# Designing a minibinder against RutC

The target is the bacterial aminoacrylate peracid reductase RutC.

Target sequence: MIARSVPTSTSNRVVVHNGILYLGGLGALDRPNDTDMYGQTQQICTRIDEFLAGAGTSKDHLLRATIYISDHSLKGEMNRAWNEWLTQEQKPARATITVGDMGDNLLVEIEITAAVPAA

Starting binder sequence: MSSEIVNLFEGVFEAIKNPEVVKLFPKVLAKIPDPKDRMRLLSLSEAYKEEGREAFIEKLNSMDATKEQLLKLAKAAAKELIKQIKKAKAEAGQ

Predicted complex (target, then binder):
Amino acid sequence: MIARSVPTSTSNRVVVHNGILYLGGLGALDRPNDTDMYGQTQQICTRIDEFLAGAGTSKDHLLRATIYISDHSLKGEMNRAWNEWLTQEQKPARATITVGDMGDNLLVEIEITAAVPAA
Amino acid sequence: MSSEIVNLFEGVFEAIKNPEVVKLFPKVLAKIPDPKDRMRLLSLSEAYKEEGREAFIEKLNSMDATKEQLLKLAKAAAKELIKQIKKAKAEAGQ
């Protein structure tokens, strides 16, 4: 069975199937966002913790992350917040991709998948 | 929707606007034993933080849960957040 939760007008932010959680892309909560790349990444990491906990899992179970950034020169600041959030053993398979303007002064958006332990 | 239910949830969601408190919210969610209640709490928090008070109230009114279930959840979330804040202060004092 596919579990869908946390709907938006165009999606469900959380989809769980066969013990795998698929989380929709998250940006920082403020709009327009005045926070720099480091701060936006911190906000997103906290949001990821909330969604994982809501689904009964944690960042110990991260499988993959795809990170979209609007400015490659800021990748180091994103990495700094990311590396502060995760231990080496918690780090997922990761790709970072530079994209164009994401609107609302968003510098970064992150989508993840995670394992959901059996209940 | 009763003002008690709204006020309890709103109190939690206003508190977690503080960067020092928001880090505790995943711990609050983890302590809610019913998976449906965890997702209800998460969904309400997302509506409140991202879309505002009106969106939160609308989602609360449309939720597949009784007022009694929602009141119990609101009380549980508020109680657990207070507990987590006290625990965090005690650890910081060491």
């Amino acid at each position: 069975m596919i579990a869908r939760s946390v709907p938006t007008s165009t999606s469900n932010r959380v989809v769980v199937h066969n013990g795998i959680l698929y989380l929709g892309g998250l940006g920082a909560l403020d709009r327009p966002n005045d926070t720099d790349m480091y701060g936006q990444t911190q906000q997103i990491c906290t949001r990821i913790d909330e969604f994982l906990a809501g689904a009964g899992t944690s960042k110990d179970h991260l499988l993959r992350a795809t990170i979209y950034i609007s400015d490659h020169s800021l990748k180091g600041e994103m990495n700094r917040a990311w590396n502060e959030w995760l231990t080496q053993e918690q780090k997922p398979a990761r790709a970072t991709i530079t994209v164009g303007d994401m609107g609302d002064n968003l510098l970064v958006e992150i989508e993840i998948t995670a394992a959901v332990p059996a209940a | 929707m009763s003002s008690e239910i709204v006020n309890l949830f709103e109190g939690v969601f206003e508190a977690i606007k503080n960067p020092e408190v928001v880090k505790l919210f995943p711990k609050v969610l983890a302590k809610i034993p019913d998976p449906k209640d965890r997702m209800r709490l998460l969904s309400l928090s997302e509506a409140y933080k991202e879309e505002g008070r009106e969106a939160f109230i609308e989602k609360l009114n449309s939720m597949d849960a009784t007022k009694e279930q929602l009141l119990k959840l609101a009380k549980a979330a508020a109680k657990e957040l207070i507990k987590q804040i006290k625990k965090a202060k005690a650890e910081a004092g060491q």

All structures and binding outcomes here come from computation, not from measurement.

## Design 1: Phe25 to Leu and Leu42 to Lys

After the starting binder takes Phe25 to Leu and Leu42 to Lys, how well does it bind?

Prediction: Probably far less well, so the start remains the incumbent, our best design so far.

Originally, Phe25 in binder helix 2 rests against the target's Glu50, while Leu42 in helix 3 meets the target's Val6, Glu50 and Phe51. The variant cannot be placed reliably. Burying lysine's charge in a partly greasy patch may be costly, though either mutation could be responsible.

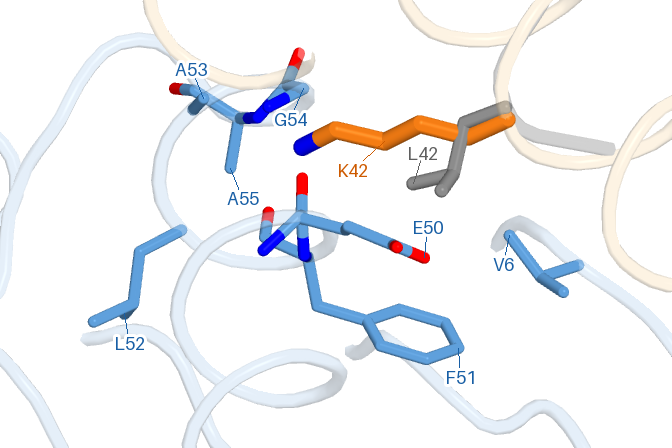
Leu42 to Lys, overlaid on the earlier pose near target Val6, Glu50 and Phe51, with the old side chain gray, the new orange and the target's residues blue. Only one of the repeated predictions is pictured each time, with dashes for its possible hydrogen bonds; the text counts only contacts that most of the models share.

## Design 2: Lys59 to Arg

Is the Lys59 to Arg variant worse at binding than the incumbent?

Prediction: No, it's better, and Arg59 carries forward.

Lys59, in binder helix 4, only grazes the target's Pro7. Arginine settles against that loop residue and hydrogen-bonds to its backbone, probably helped by its longer reach and broad guanidinium tip.

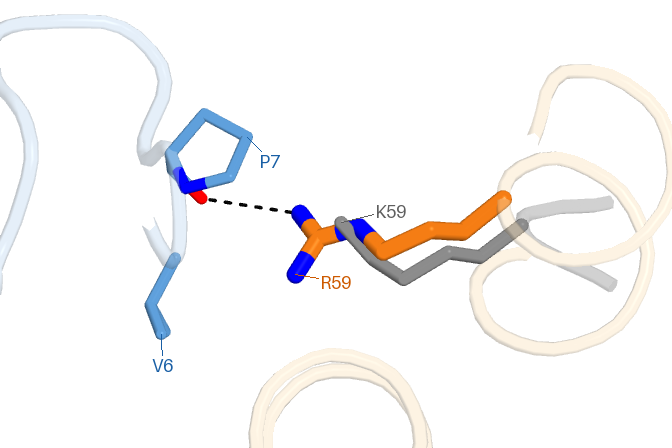
Lys59 to Arg beside target Val6 and Pro7.

## Design 3: Leu29 to His and Arg38 to Asn

Are Leu29 to His and Arg38 to Asn together favorable for binding?

Prediction: No, unfavorable.

In binder helix 2, position 29 shifts from the target's Glu50 and Ala53 to its Ala53 and Gly54. In helix 3, Asn38 keeps arginine's contact with target Gly54 and hydrogen-bonds to the neighboring Ala53 backbone, but binder Met39 loses Gly54. The new bond may not repay the disturbed packing.

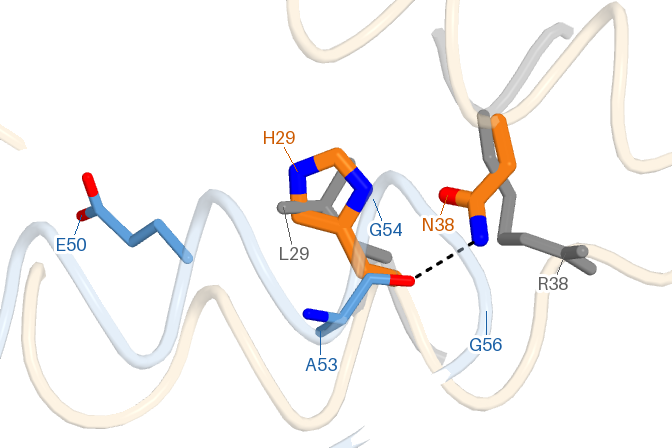
Leu29 to His and Arg38 to Asn near target Glu50, Ala53 and Gly54.

## Design 4: Met39 to Trp and Glu46 to Gly

Is it true that Met39 to Trp with Glu46 to Gly binds more poorly than the incumbent?

Prediction: Yes, far more poorly.

Trp39 keeps methionine's target partners, Ser5, Val14, Gly54 and Ala55, and adds Val6. Gly46 gives up the target's Val6 and Phe51 and a salt bridge to its Arg47. Binder Leu42 and Ser43 also lose Val6, and Arg59 loses its hydrogen bond. Tryptophan may wedge the surfaces apart, or glycine may loosen helix 3.

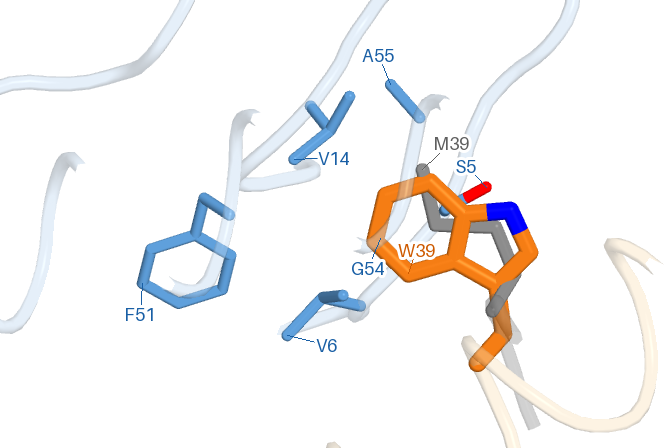
Met39 to Trp among target Ser5, Val6, Val14, Gly54 and Ala55.

## Design 5: Ala30 to Leu and Glu50 to Arg

Would Ala30 to Leu and Glu50 to Arg make a stronger or weaker binder?

Prediction: Weaker.

Alanine only skims the target's Ala53, whereas Leu30 engages it and Gly56. However, the binder's Glu50 had a salt bridge with target Arg13, and Arg50 puts positive charge beside the target's Arg13 and Arg47. Repulsion plausibly outweighs the added packing.

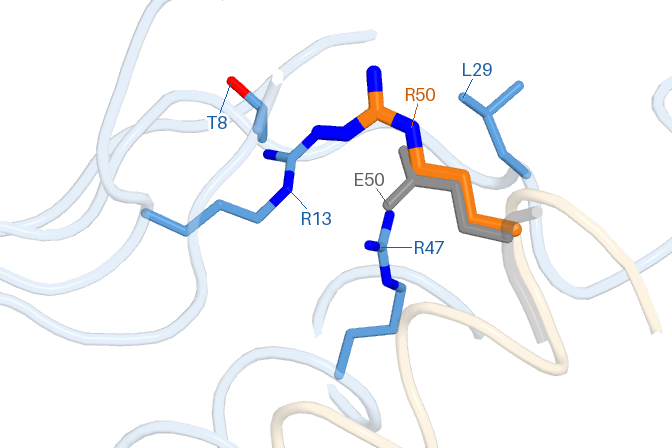
Binder Glu50 to Arg near target Arg13, Leu29 and Arg47.

## Design 6: Val22 to Lys and Pro26 to Val

Is the variant with Val22 to Lys and Pro26 to Val a stronger binder?

Prediction: No, it's weaker.

Both helix 2 positions keep their target partners: Thr46 for position 22, Asp49 and Glu50 for position 26. Lys22 even adds a salt bridge to that Glu50, so the contacts don't explain the loss.

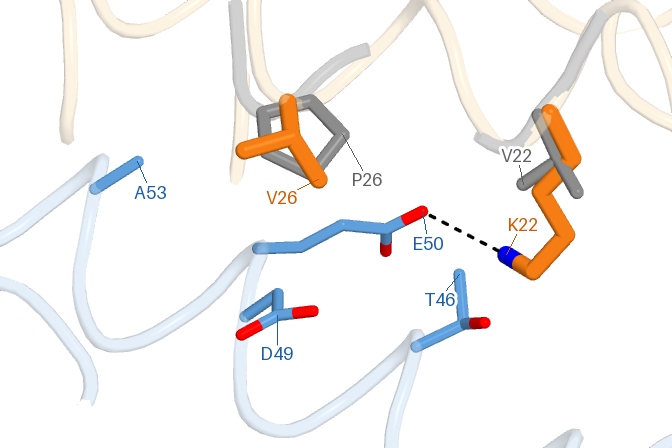
Val22 to Lys and Pro26 to Val beside target Thr46, Asp49 and Glu50.

## Design 7: Arg38 to Ile

After Arg38 to Ile, how well does the binder bind?

Prediction: Probably much less well.

Isoleucine keeps target Gly54 and adds Ala53, and binder Glu46 gains a salt bridge to target Arg13. But along helix 2, Val22, Pro26 and Leu29 lose the target's Thr46, Asp49 and Ala53, respectively. A branched, nonpolar residue here seems to change how the binder sits.

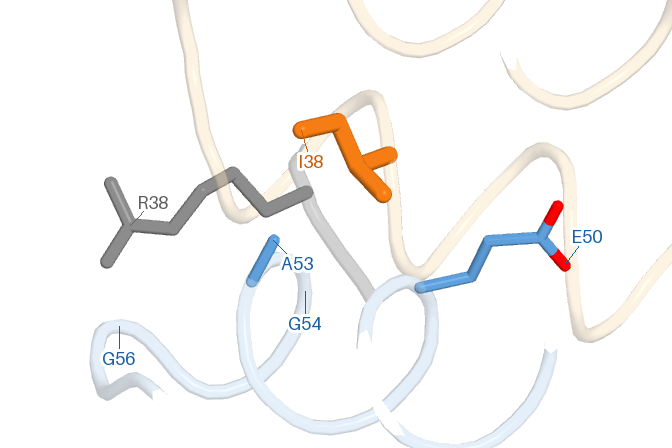
Arg38 to Ile near target Ala53 and Gly54.

## Design 8: Pro26 to Trp

Is the Pro26 to Trp variant worse at binding than the incumbent?

Prediction: No, they're comparable, and proline stays.

Tryptophan retains the target's Asp49 and Glu50 and also reaches Ala53. There is apparently room for a large ring, but little reward.

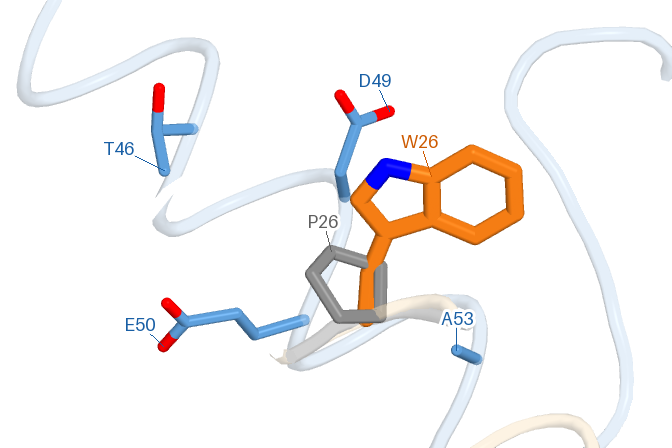
Pro26 to Trp against target Asp49, Glu50 and Ala53.

## Design 9: Pro35 to Arg and Lys49 to Arg

Is pairing Pro35 to Arg with Lys49 to Arg favorable for binding?

Prediction: Yes, favorable, and both join the incumbent.

Arg49 keeps lysine's salt bridge to target Glu50 and adds contact with target Leu29. Position 35, also in helix 3, remains peripheral, near target Gly54. Elsewhere, binder Arg38 gains a hydrogen bond to the target's Ala53 backbone and Glu46 a salt bridge to its Arg13, while binder Leu29 loses Ala53. Neither mutation can claim sole credit.

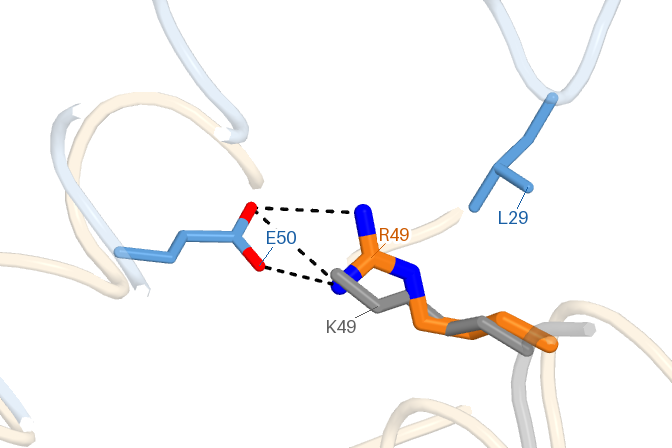
Lys49 to Arg beside target Leu29 and Glu50.

## Design 10: Leu29 to Val and Glu46 to Met

Is it true that Leu29 to Val with Glu46 to Met weakens binding?

Prediction: No, this design binds more strongly and becomes the incumbent.

Val29 touches the target's Ala53 instead of its Glu50. Met46 lies against target Val6 and Thr8, giving up Phe51 and salt bridges to Arg13 and Arg47, but also removing a negative charge near target Glu50. That relief may help, although valine's share is unknown.

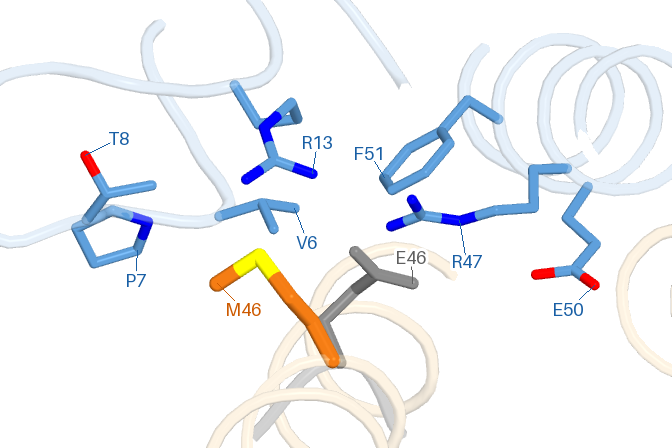
Glu46 to Met among target Val6, Thr8, Arg13, Arg47 and Glu50.

## Design 11: Arg35 to Phe

Would Arg35 to Phe give a stronger or weaker binder?

Prediction: Neither, so the incumbent stays.

Arginine only brushes the target's Gly54 and Ala55, while phenylalanine sits against its Ala3 and Ala55. Binder Met39 loses Ala55, however, so the changes may cancel.

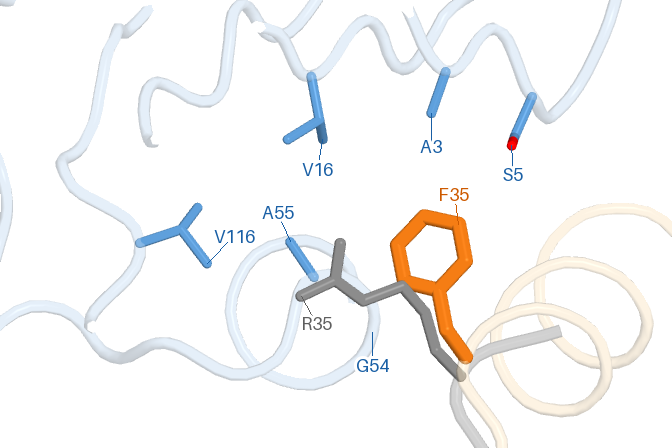
Arg35 to Phe near target Ala3, Gly54 and Ala55.

## Design 12: Met39 to Arg and Leu42 to Lys

Do Met39 to Arg and Leu42 to Lys make a stronger binder?

Prediction: No, a far weaker one.

In the incumbent, Met39 nestles among target Ser5, Val14, Gly54 and Ala55, and Leu42 covers target Glu50 and Phe51. With both charged, no dependable binding arrangement emerges. As in design 1, the likely problem is stripping water from a charge against a largely nonpolar surface.

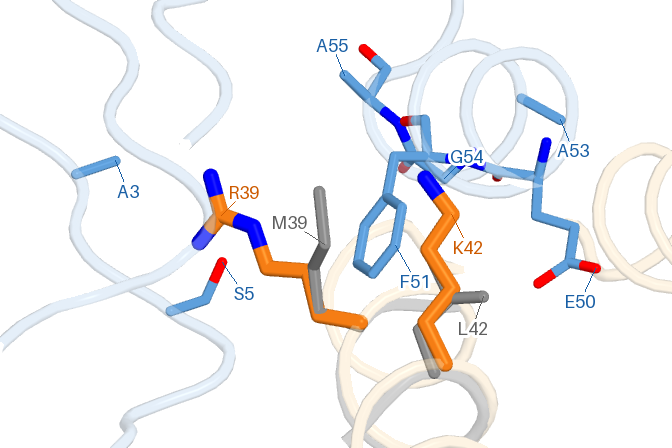
Met39 to Arg and Leu42 to Lys, overlaid on the earlier pose near target Ser5, Phe51 and Ala55.

## Design 13: Phe25 to Arg and Pro26 to Lys

After Phe25 to Arg and Pro26 to Lys, how well does the binder bind?

Prediction: Probably far less well.

Arg25 and Lys26 form salt bridges with target Glu50 and Asp49, which their predecessors simply leaned on. But Lys26 loses target Thr46 and approaches the target's positive Lys59, while binder Met46 and Arg49 lose target Thr8 and Leu29, respectively. The salt bridges apparently cannot offset these costs.

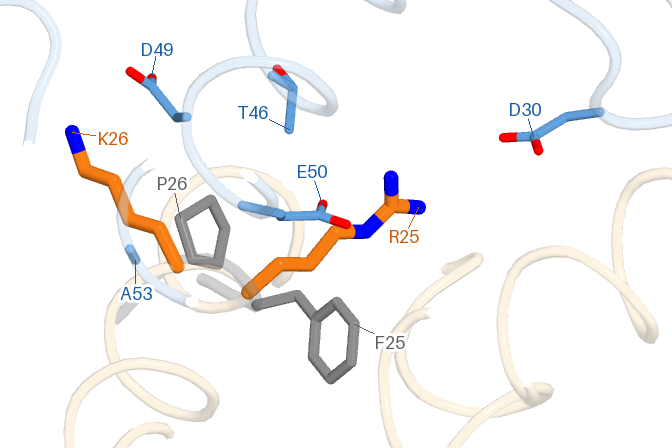
Phe25 to Arg and Pro26 to Lys near target Thr46, Asp49 and Glu50.

## Design 14: Pro26 to Tyr

Does the Pro26 to Tyr variant bind worse than the incumbent?

Prediction: No, they're comparable, and proline is kept.

Tyrosine holds the target's Asp49 and Glu50, while the contact with its Thr46 passes to binder Val22. Like tryptophan, it seems to fit without adding much.

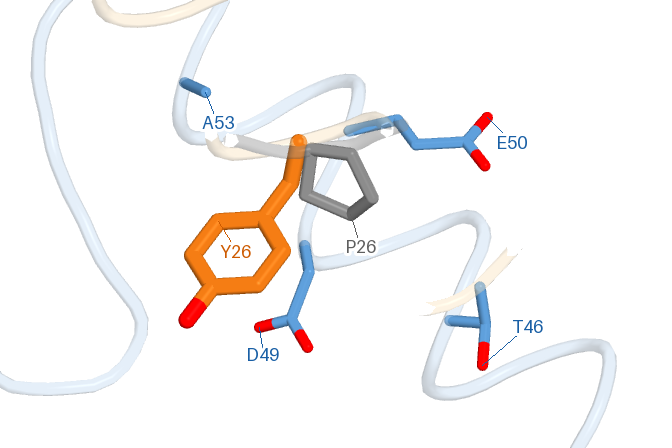
Pro26 to Tyr beside target Thr46, Asp49 and Glu50.

## Design 15: Arg35 to Ala and Ala78 to Val

Are Arg35 to Ala and Ala78 to Val favorable for binding?

Prediction: Neutral, and neither is kept.

Ala35 still skims target Gly54 but no longer Ala55. Position 78, in binder helix 5, has no lasting target contact either way. This suggests that Arg35's side chain contributes little.

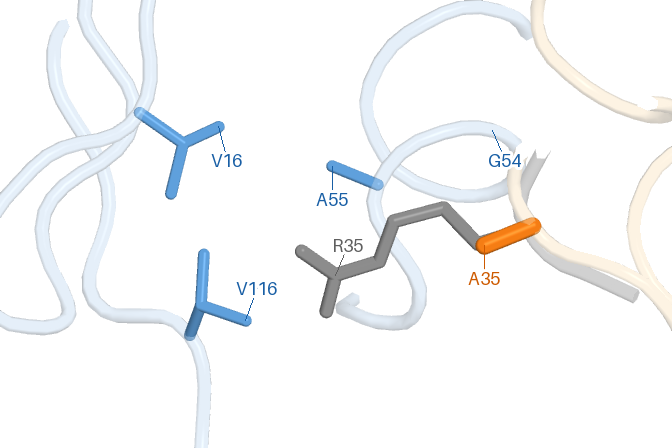
Arg35 to Ala near target Gly54 and Ala55.

## Design 16: Arg38 to Tyr and Met39 to Trp

Is it true that Arg38 to Tyr with Met39 to Trp binds more poorly?

Prediction: Yes, by a wide margin.

The incumbent's Arg38 hydrogen-bonds to the backbone of target Ala53 and Gly54, at a helix end, with Met39 tucked alongside. The variant has no trustworthy placement. Tyrosine probably cannot reproduce those bonds, and the adjacent rings may crowd the site.

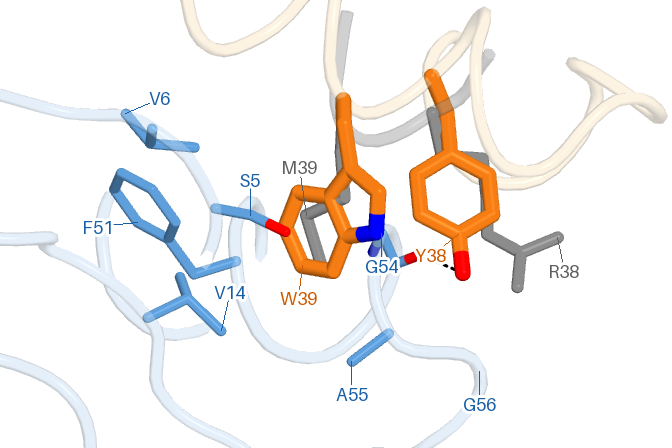
Arg38 to Tyr and Met39 to Trp, overlaid on the earlier pose near target Val14, Gly54 and Ala55.

## Design 17: Arg35 to Tyr

Would Arg35 to Tyr make the binder stronger or weaker?

Prediction: Neither, so arginine remains.

Tyrosine turns a glancing contact with target Ala55 into a fuller one. Since such different residues perform alike here, design 9's gain may reflect Arg49 or the removal of proline.

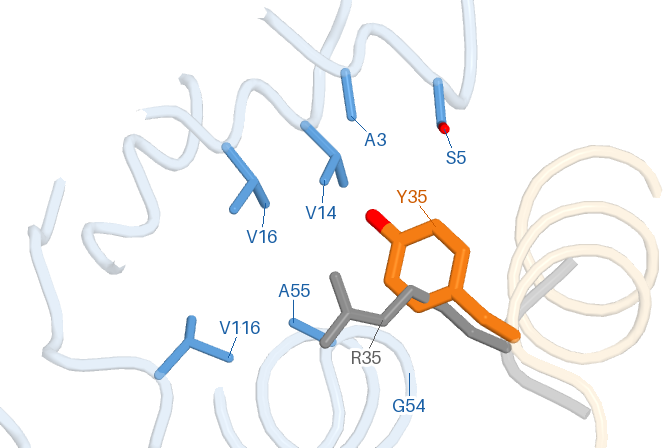
Arg35 to Tyr near target Val16, Gly54 and Ala55.

## Design 18: Met46 to Ser

Is the Met46 to Ser variant a stronger binder?

Prediction: No, it binds about as well, and methionine stays.

Serine gives up methionine's packing against target Val6 and Thr8, only grazing Val6, Arg13 and Phe51. That packing thus seems dispensable, and design 10 may owe more to losing glutamate or gaining Val29.

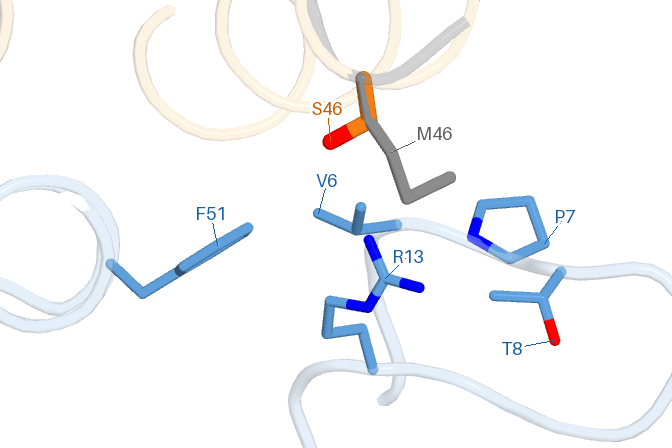
Met46 to Ser near target Val6, Thr8, Arg13 and Phe51.

## The best design

Design 10 is the best overall and is predicted to bind far better than the start. It carries Leu29 to Val, Pro35 to Arg, Glu46 to Met, Lys49 to Arg and Lys59 to Arg.

Final binder sequence: MSSEIVNLFEGVFEAIKNPEVVKLFPKVVAKIPDRKDRMRLLSLSMAYREEGREAFIERLNSMDATKEQLLKLAKAAAKELIKQIKKAKAEAGQ

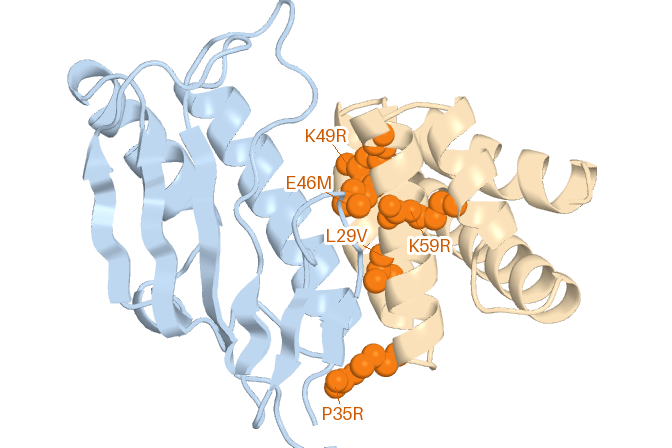
The final complex, with the target pale blue, the binder pale orange and side chains that differ from the start as orange spheres.

## What RutC wants from a binder

The predictions favor a hydrophobic center of moderate size: binder Met39 and Leu42 over the target's Val14, Phe51 and Ala55, with binder Phe25, Pro26 and Val29 lining the target's helix.

Around that center, they favor well-placed polar groups. Binder Arg38 and Arg59 hydrogen-bond to the target's backbone, and single mutations support arginine at both positions. Binder Arg49 pairs with target Glu50, and binder Glu50 with target Arg13 and Arg47.

Other binder positions look permissive: 26 accepts large aromatics, 35 takes small or large residues, and 46 does equally well with uncharged methionine or serine.

The predictions disfavor isoleucine at 38. They also disfavor, on evidence from paired mutations only, positive charge at 22, 25, 26, 39, 42 or 50, tryptophan at 39 and glycine at 46. An extra salt bridge or contact is not enough to improve predicted binding, especially when packing is lost elsewhere.